The target is a fibronectin type-III domain-containing protein from Sauria.

Target sequence: MPDFINYTPASPSAPRVVDTTMHSISLAWSKPTYDGGADLLGYVLEMKEEGSEQWYRAHTTATLRNAEFIVTGLKTNQKYQFRVAATNVNGMSEFSESSAEIEPVERIGNLKT

Starting minibinder sequence: SPEEQVERLRRALEPLIQQLPPQDKEHFRQILEQVLKNFLEDGMSKEEARRILRRAFRIYMPEYVAEFERIFDRIFG

A model of the two together, with the target as the first chain:
Amino acid sequence: MPDFINYTPASPSAPRVVDTTMHSISLAWSKPTYDGGADLLGYVLEMKEEGSEQWYRAHTTATLRNAEFIVTGLKTNQKYQFRVAATNVNGMSEFSESSAEIEPVERIGNLKT
Amino acid sequence: SPEEQVERLRRALEPLIQQLPPQDKEHFRQILEQVLKNFLEDGMSKEEARRILRRAFRIYMPEYVAEFERIFDRIFG
């Protein structure tokens, strides 16, 4: 039986890739199925490099407002993983599952001309 | 010169950026400055720069995508 105690949100979906370039990865995710009984305040997106155990925040602000983000300044020939959490007034959810490893790449065939 | 093009782009986009809420303004500036740095220092093509910035406009200022394209063409033609 639920009572009036509010909770942190459920985790969002794992971030999915919506576009890449040689120096960027654009990501989107679905908001949590349950906000914890309080409005969502935003998201925290973390990233790590292949071969590292260290996750770090992908953005300079405390949270993101939107369920998408463009990660820029990425190294070529480097794979990255991403995970995301949601926040409300009661705190931060568990992080989502990690994304697959993603490399910033440009479409083949756009390099000549 | 590429440095002149970058400064012209910063100046042209500034009035648009100022219309954003503070958090979105910060995110947009982070994207813009990283793209401009990559263009000047790391071999990013103008086509890649346009593609990233177009997506940033679609996320943050969709009503200005067409104006961005005109500005970009004027500067980088």

All structures and outcomes described here are computational predictions, and none has been tested experimentally.

## Step 1: M44L

The starting design serves as the baseline. Its Met44, in a loop, rests against the target's His23. With M44L, predicted affinity is higher, and the variant becomes the baseline. Leu44 only grazes target Thr21 and Met22. Binder Glu48 loses its hydrogen bonds to target Thr21 and His23 but meets Glu106, while binder Arg51 reaches target Arg107. These mixed shifts do not clearly explain the gain.

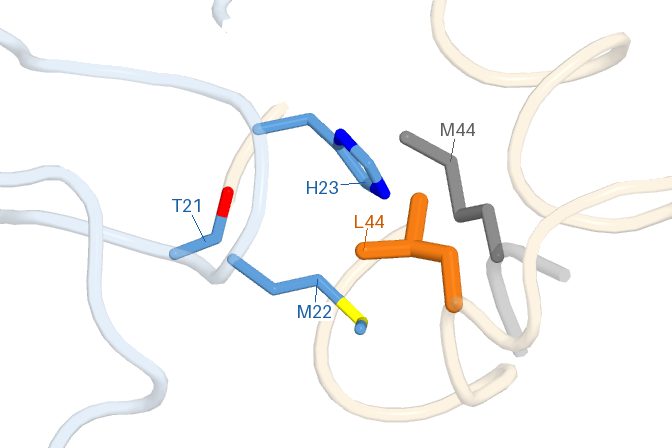
M44L beside target Thr21, Met22 and His23, with the old side chain in gray, the new one in orange and target residues in blue. Here and below, any dashes link polar atoms that lie close in one sampled model; the text follows the consensus of the predictions, so the two can differ.

## Step 2: E26M, I31L, R51L

In helix 2, binder Glu26 hydrogen-bonds to target Thr60, and Ile31 lies against target Ile70 and Thr72. In helix 3, Arg51 forms a salt bridge with target Asp19 and a hydrogen bond to the Thr20 backbone. The triple variant ranks far lower and is discarded. No reliable binding mode emerges. Methionine and leucine cannot reproduce those polar bonds, a plausible cause, although no single substitution can be blamed.

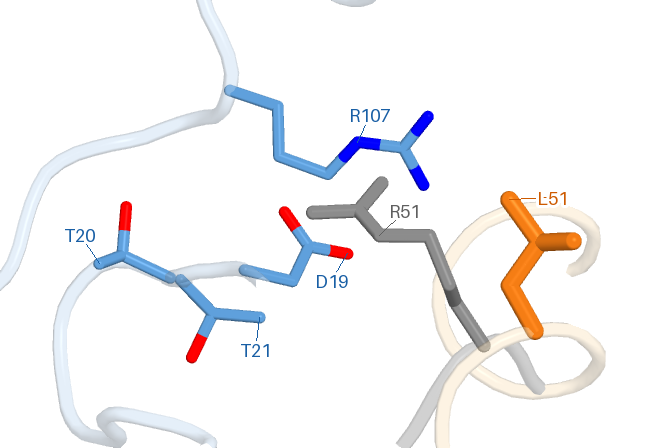
R51L near target Asp19, Thr20, Thr21 and Arg107.

## Step 3: R51M

Here only binder Arg51, the partner of target Asp19 and Thr20, changes. Predicted affinity is much lower, so the baseline stands. Met51 still touches Asp19, but the salt bridge and backbone hydrogen bond are gone, and binder Glu48 loses contact with target Thr21. A long side chain is evidently not enough: this site appears to need arginine's charge and hydrogen-bond donors.

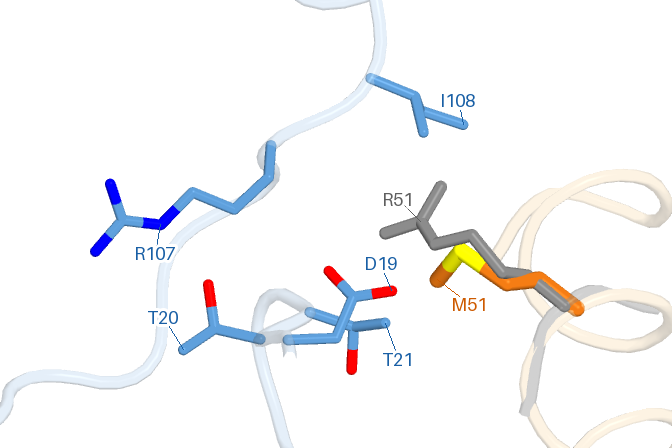
R51M with target Asp19, Thr20, Thr21, Arg107 and Ile108.

## Step 4: E48G, R51D, A56M

All three substitutions fall in helix 3, where binder Glu48 contacts target Thr21 and Glu106, Arg51 pairs with Asp19, and Ala56 just reaches Ile70. The variant is greatly inferior by the score and is dropped. Its placement on the target is uncertain. Aspartate would put a negative charge beside target Asp19, and glycine tends to destabilize helices, so either could contribute.

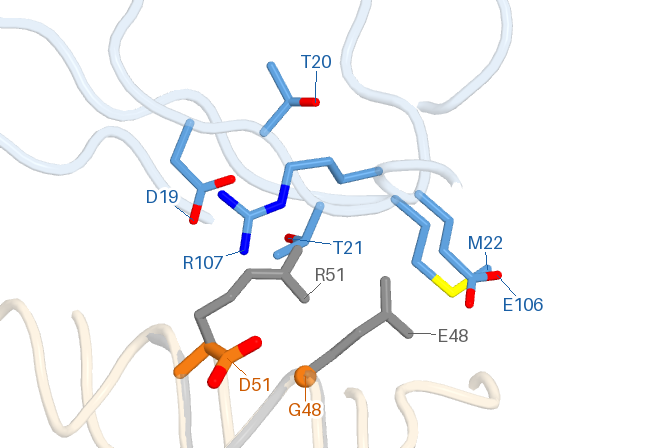
R51D and E48G, overlaid on the earlier design's pose, near target Asp19, Thr21, Glu106 and Arg107.

## Step 5: P21Q, H27T, I59S

Binder Pro21 brushes target Arg65, His27 hydrogen-bonds to Thr61 and touches Phe69, and Ile59 sits against Asn66, Glu68 and Ile70. Together the substitutions rank far lower and are not kept. Gln21 has no stable partner, and Thr27 retains only the Phe69 contact. Ser59 makes hydrogen bonds to Asn66 and Glu68, but both it and binder Ile31 lose target Ile70. The new polar bonds may be poor compensation for hydrophobic packing.

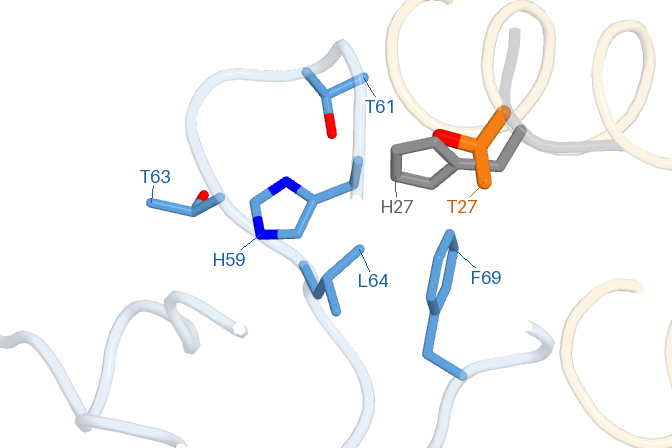
H27T among target His59, Thr61, Thr63, Leu64 and Phe69.

## Step 6: Q23L, Q30E, E48Q

Binder Gln23 touches target Thr61, Gln30 hydrogen-bonds to Thr60, and Glu48 lies by Thr21 and the similarly charged Glu106. Predicted affinity is lower for this combination, leaving the baseline in place. Leu23 adds contact with target Arg65, and Gln48 removes the charge conflict and bonds to the Met22 backbone. Glu30, however, barely reaches Thr60, and that lost hydrogen bond may outweigh the additions.

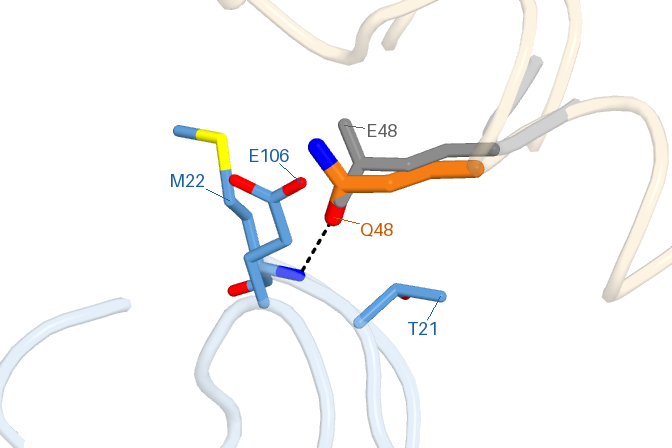
E48Q next to target Thr21, Met22 and Glu106.

## Step 7: H27N

Binder His27, which bonds to target Thr61 and contacts Phe69, becomes asparagine. The ranking is essentially unchanged, and the substitution is not adopted. Asn27 preserves both interactions, while binder Gln23 gains a hydrogen bond to target Thr63 and binder Arg51 loses contact with Arg107. The histidine ring therefore seems dispensable.

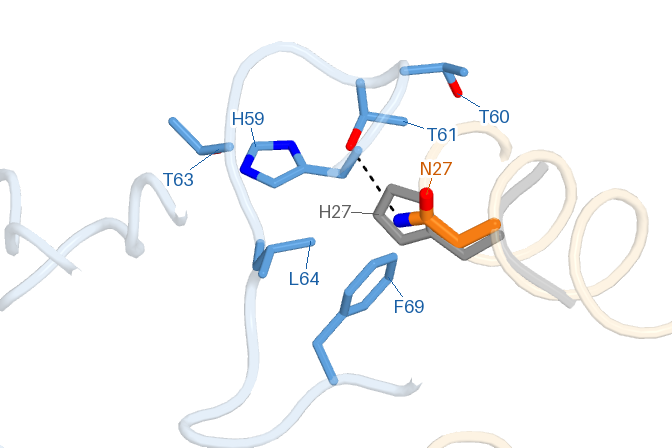
H27N with target His59, Thr60, Thr61, Leu64 and Phe69.

## Step 8: E26L, D42N, I59V

Binder Glu26 bonds to target Thr60, Asp42 touches target His23, and Ile59 spans Asn66, Glu68 and Ile70. This variant ranks far below the baseline and is set aside. Asn42 keeps its contact, but Leu26 only skims Thr60 and Thr61, and the shorter Val59 reaches Glu68 alone. The missing hydrogen bond, the reduced packing or both could be responsible.

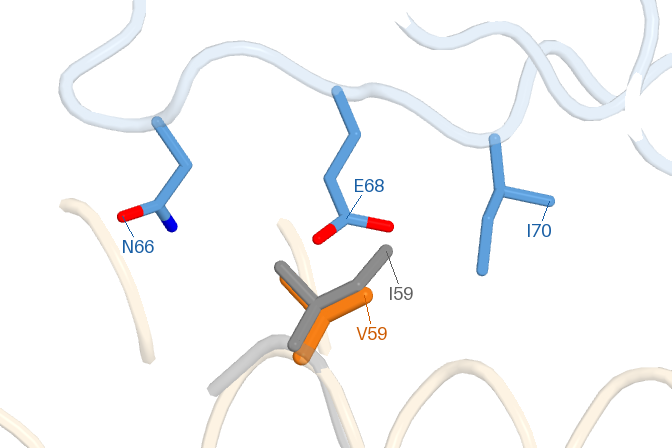
I59V facing target Asn66, Glu68 and Ile70.

## Step 9: Q23R, H27N, A56L

Binder Gln23 rests on target Thr61, His27 engages Thr61 and Phe69, and Ala56 hardly touches Ile70. The combination is superior by the score and becomes the baseline. Arg23 hydrogen-bonds to target Thr63 and the Leu41 backbone, and Asn27 holds the histidine's contacts. Leu56 now packs against Ile70, and binder Ile31 gains target Phe69. Since H27N alone was neutral, the benefit probably involves the added polar bonds at 23 or the fuller hydrophobic packing at 56.

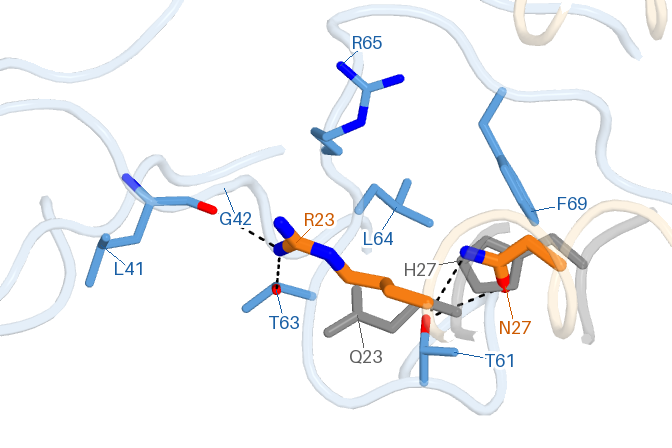
Q23R and H27N near target Leu41, Thr61, Thr63, Arg65 and Phe69.

## Step 10: E26Q, N38H, R51M

Binder Glu26 bonds to target Thr60, Asn38 lies against His23, and Arg51 holds Asp19 and the Thr20 backbone. Predicted affinity is far lower, and the substitutions are rejected. The model finds no dependable pose. R51M was very costly alone in step 3 and may suffice to explain this, so little is learned about the other two.

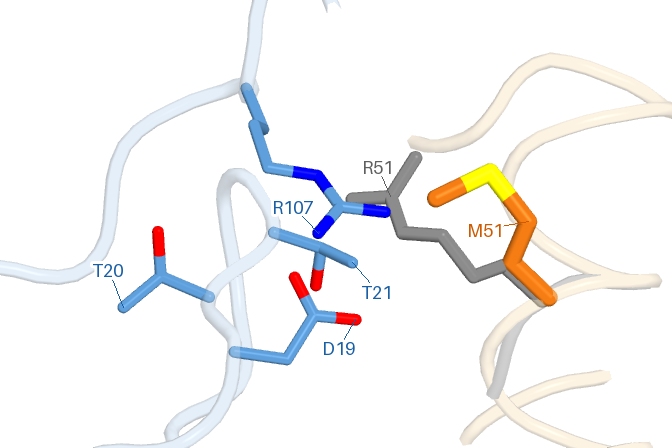
R51M, superimposed on the earlier design's pose, beside target Asp19, Thr20, Thr21 and Arg107.

## Step 11: R11Q

Binder Arg11, in helix 1, has no persistent contact with the target. R11Q ranks about level with the baseline, which is retained. Gln11 makes no lasting contact either, as expected for a position away from the interface.

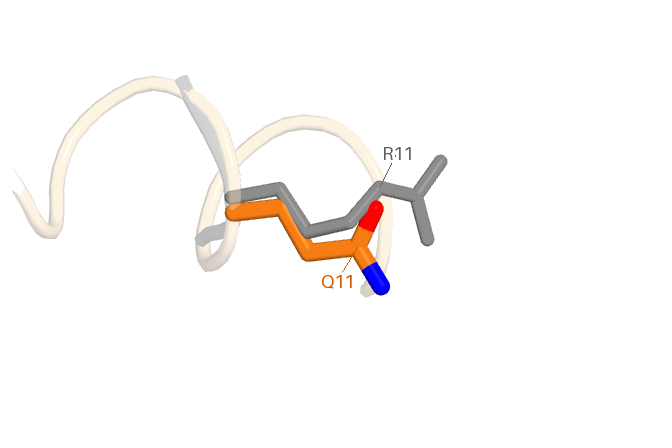
R11Q, with no target residue near enough to be drawn.

## Step 12: I59K

Lysine replaces binder Ile59, which contacts target Asn66, Glu68 and Ile70. By the score the variant is far inferior, and isoleucine stays. No convincing complex is predicted. Although lysine could in principle pair with Glu68, the site seems to depend on a branched hydrophobic group that reaches Ile70, consistent with the serine and valine variants.

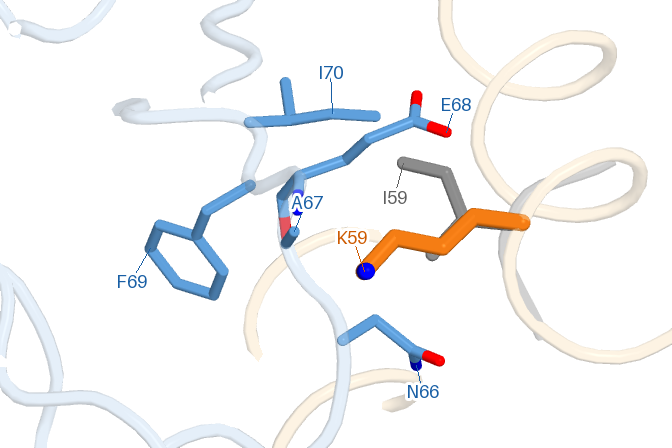
I59K, placed on the earlier design's pose, with target Asn66, Glu68, Phe69 and Ile70.

## Step 13: Q18E, L44M, Y64R

Binder Gln18 and Tyr64 have no stable target contacts, and Leu44 grazes target Thr21 and Met22. Predicted affinity is higher with the three substitutions, which all enter the baseline. Glu18 and Arg64 remain off the interface, while the restored Met44 returns to target His23. Binder Gln30 trades its hydrogen bond with the target Thr60 side chain for bonds to the Ala58 and Thr60 backbone, and binder Glu48 no longer sits near Glu106. These adjustments may help, but given step 1, methionine itself cannot be credited.

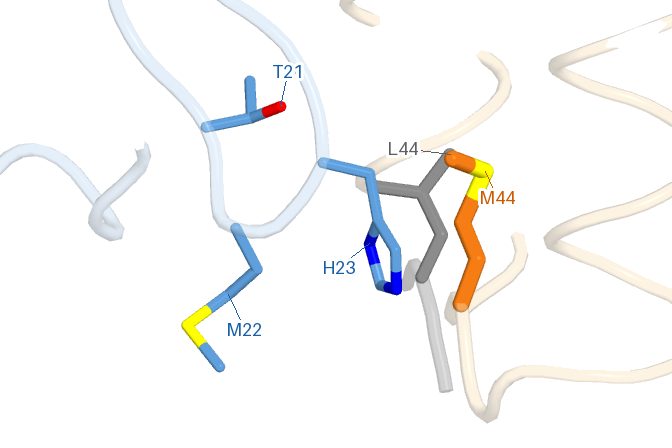
L44M beside target Thr21, Met22 and His23.

## Step 14: R23E, N27A, L36F

Binder Arg23 bonds to target Leu41 and Thr63, Asn27 bonds to Thr61, and Leu36 has no regular target partner. The score is comparable, so the baseline is kept. Glu23 still bonds to Thr63 and touches Thr61 and Arg65, Ala27 makes only faint contact, and Phe36 stays off the interface. Binder Gln30 regains a bond to the Thr60 side chain. The bonds to Leu41 and Thr61 appear expendable, unless compensation masks their loss.

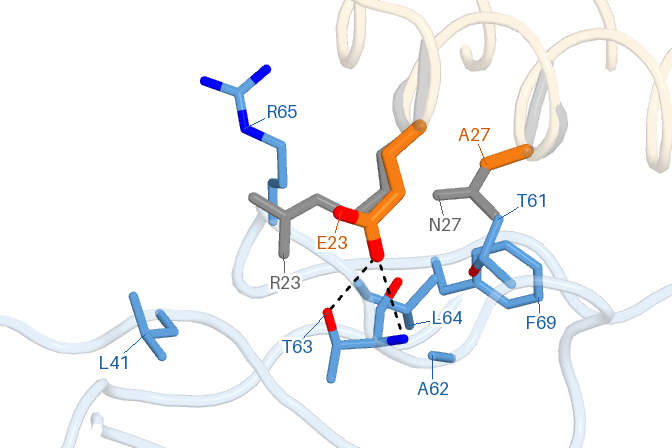
R23E and N27A with target Leu41, Thr61, Thr63, Arg65 and Phe69.

## Step 15: Q30H, E48L, R55H

Binder Gln30 bonds to the target backbone at Ala58 and Thr60, Glu48 bonds to Thr21, Met22 and His23, and Arg55 forms a salt bridge with Asp19. The variant ranks much lower and is not carried forward. His30, Leu48 and His55 merely touch Thr60, Thr21 and Ile70, respectively, and binder Ile31 loses Ile70. Removing polar bonds at three sites probably accounts for the drop, though their shares are unknown.

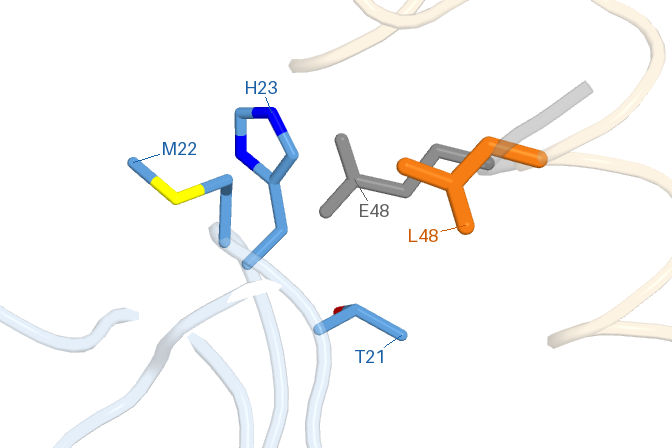
E48L against target Thr21, Met22 and His23.

## Step 16: R23T

Threonine replaces binder Arg23, whose hydrogen bonds go to target Leu41 and Thr63. Predicted affinity is about the same, and the baseline keeps arginine. Thr23 loses both bonds but still touches Thr61 and Arg65. Those bonds thus seem to add little, which points, without proof, toward Leu56 as a source of the gain in step 9.

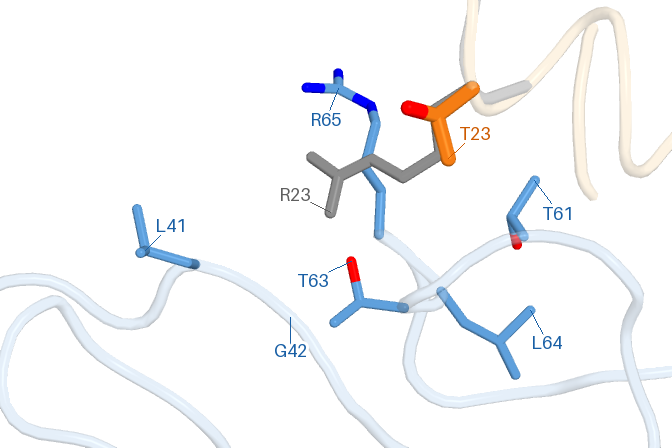
R23T near target Leu41, Thr61, Thr63, Leu64 and Arg65.

## Step 17: R23E, R51I, I59A

Binder Arg23 engages target Leu41 and Thr63, Arg51 binds Asp19 and Thr20, and Ile59 covers Asn66, Glu68 and Ile70. The result is far inferior by the score and is discarded. Glu23 keeps a bond to Thr63, but Ile51 contacts target Asn110 and Leu111 instead of Asp19, and Ala59 barely reaches Asn66 and Glu68. Because Glu23 was tolerated in step 14, positions 51 and 59 are the likelier causes.

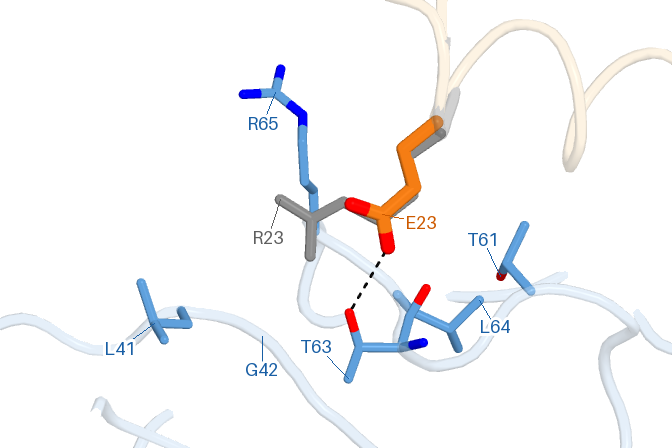
R23E with target Leu41, Thr61, Thr63, Leu64 and Arg65.

## Final design and target preferences

The best design is the baseline from step 13, which differs from the start by Q18E, Q23R, H27N, A56L and Y64R. It ranks far higher than the starting design, and its interface is predicted with confidence.

Final sequence: SPEEQVERLRRALEPLIEQLPPRDKENFRQILEQVLKNFLEDGMSKEEARRILRRLFRIYMPERVAEFERIFDRIFG

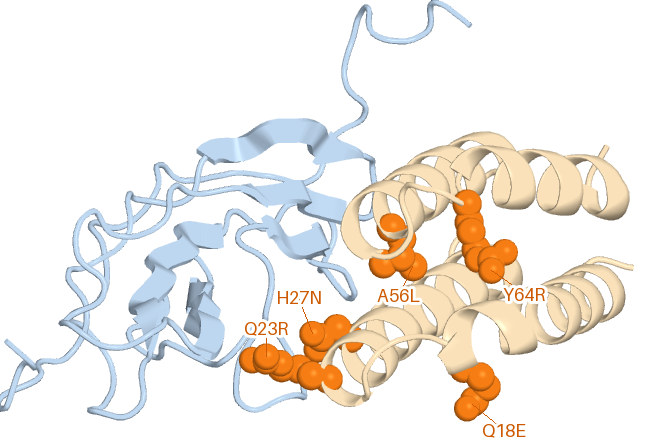
The final complex, with the target in pale blue, the binder in pale orange and side chains that differ from the start as orange spheres.

The predictions most clearly favor two binder residues: Arg51, bonding to target Asp19 and the Thr20 backbone, and Ile59, packing against target Asn66, Glu68 and Ile70. Every variant altering either ranks far lower, including a single substitution at each. Hydrophobic side chains at binder positions 31, 52 and 56 also surround target Ile70, and leucine at 56 may improve that packing.

With less direct evidence, the predictions favor keeping the binder's polar contacts: Glu26 and Gln30 at target Thr60, Glu48 at Thr21 to His23, and Arg55 at Asp19. Binder positions 11, 23 and 27 tolerate variation, and both methionine and leucine serve at 44. The changes to avoid are removing the positive charge at 51, shrinking or charging the side chain at 59, and trading several hydrogen bonds for nonpolar contact at once.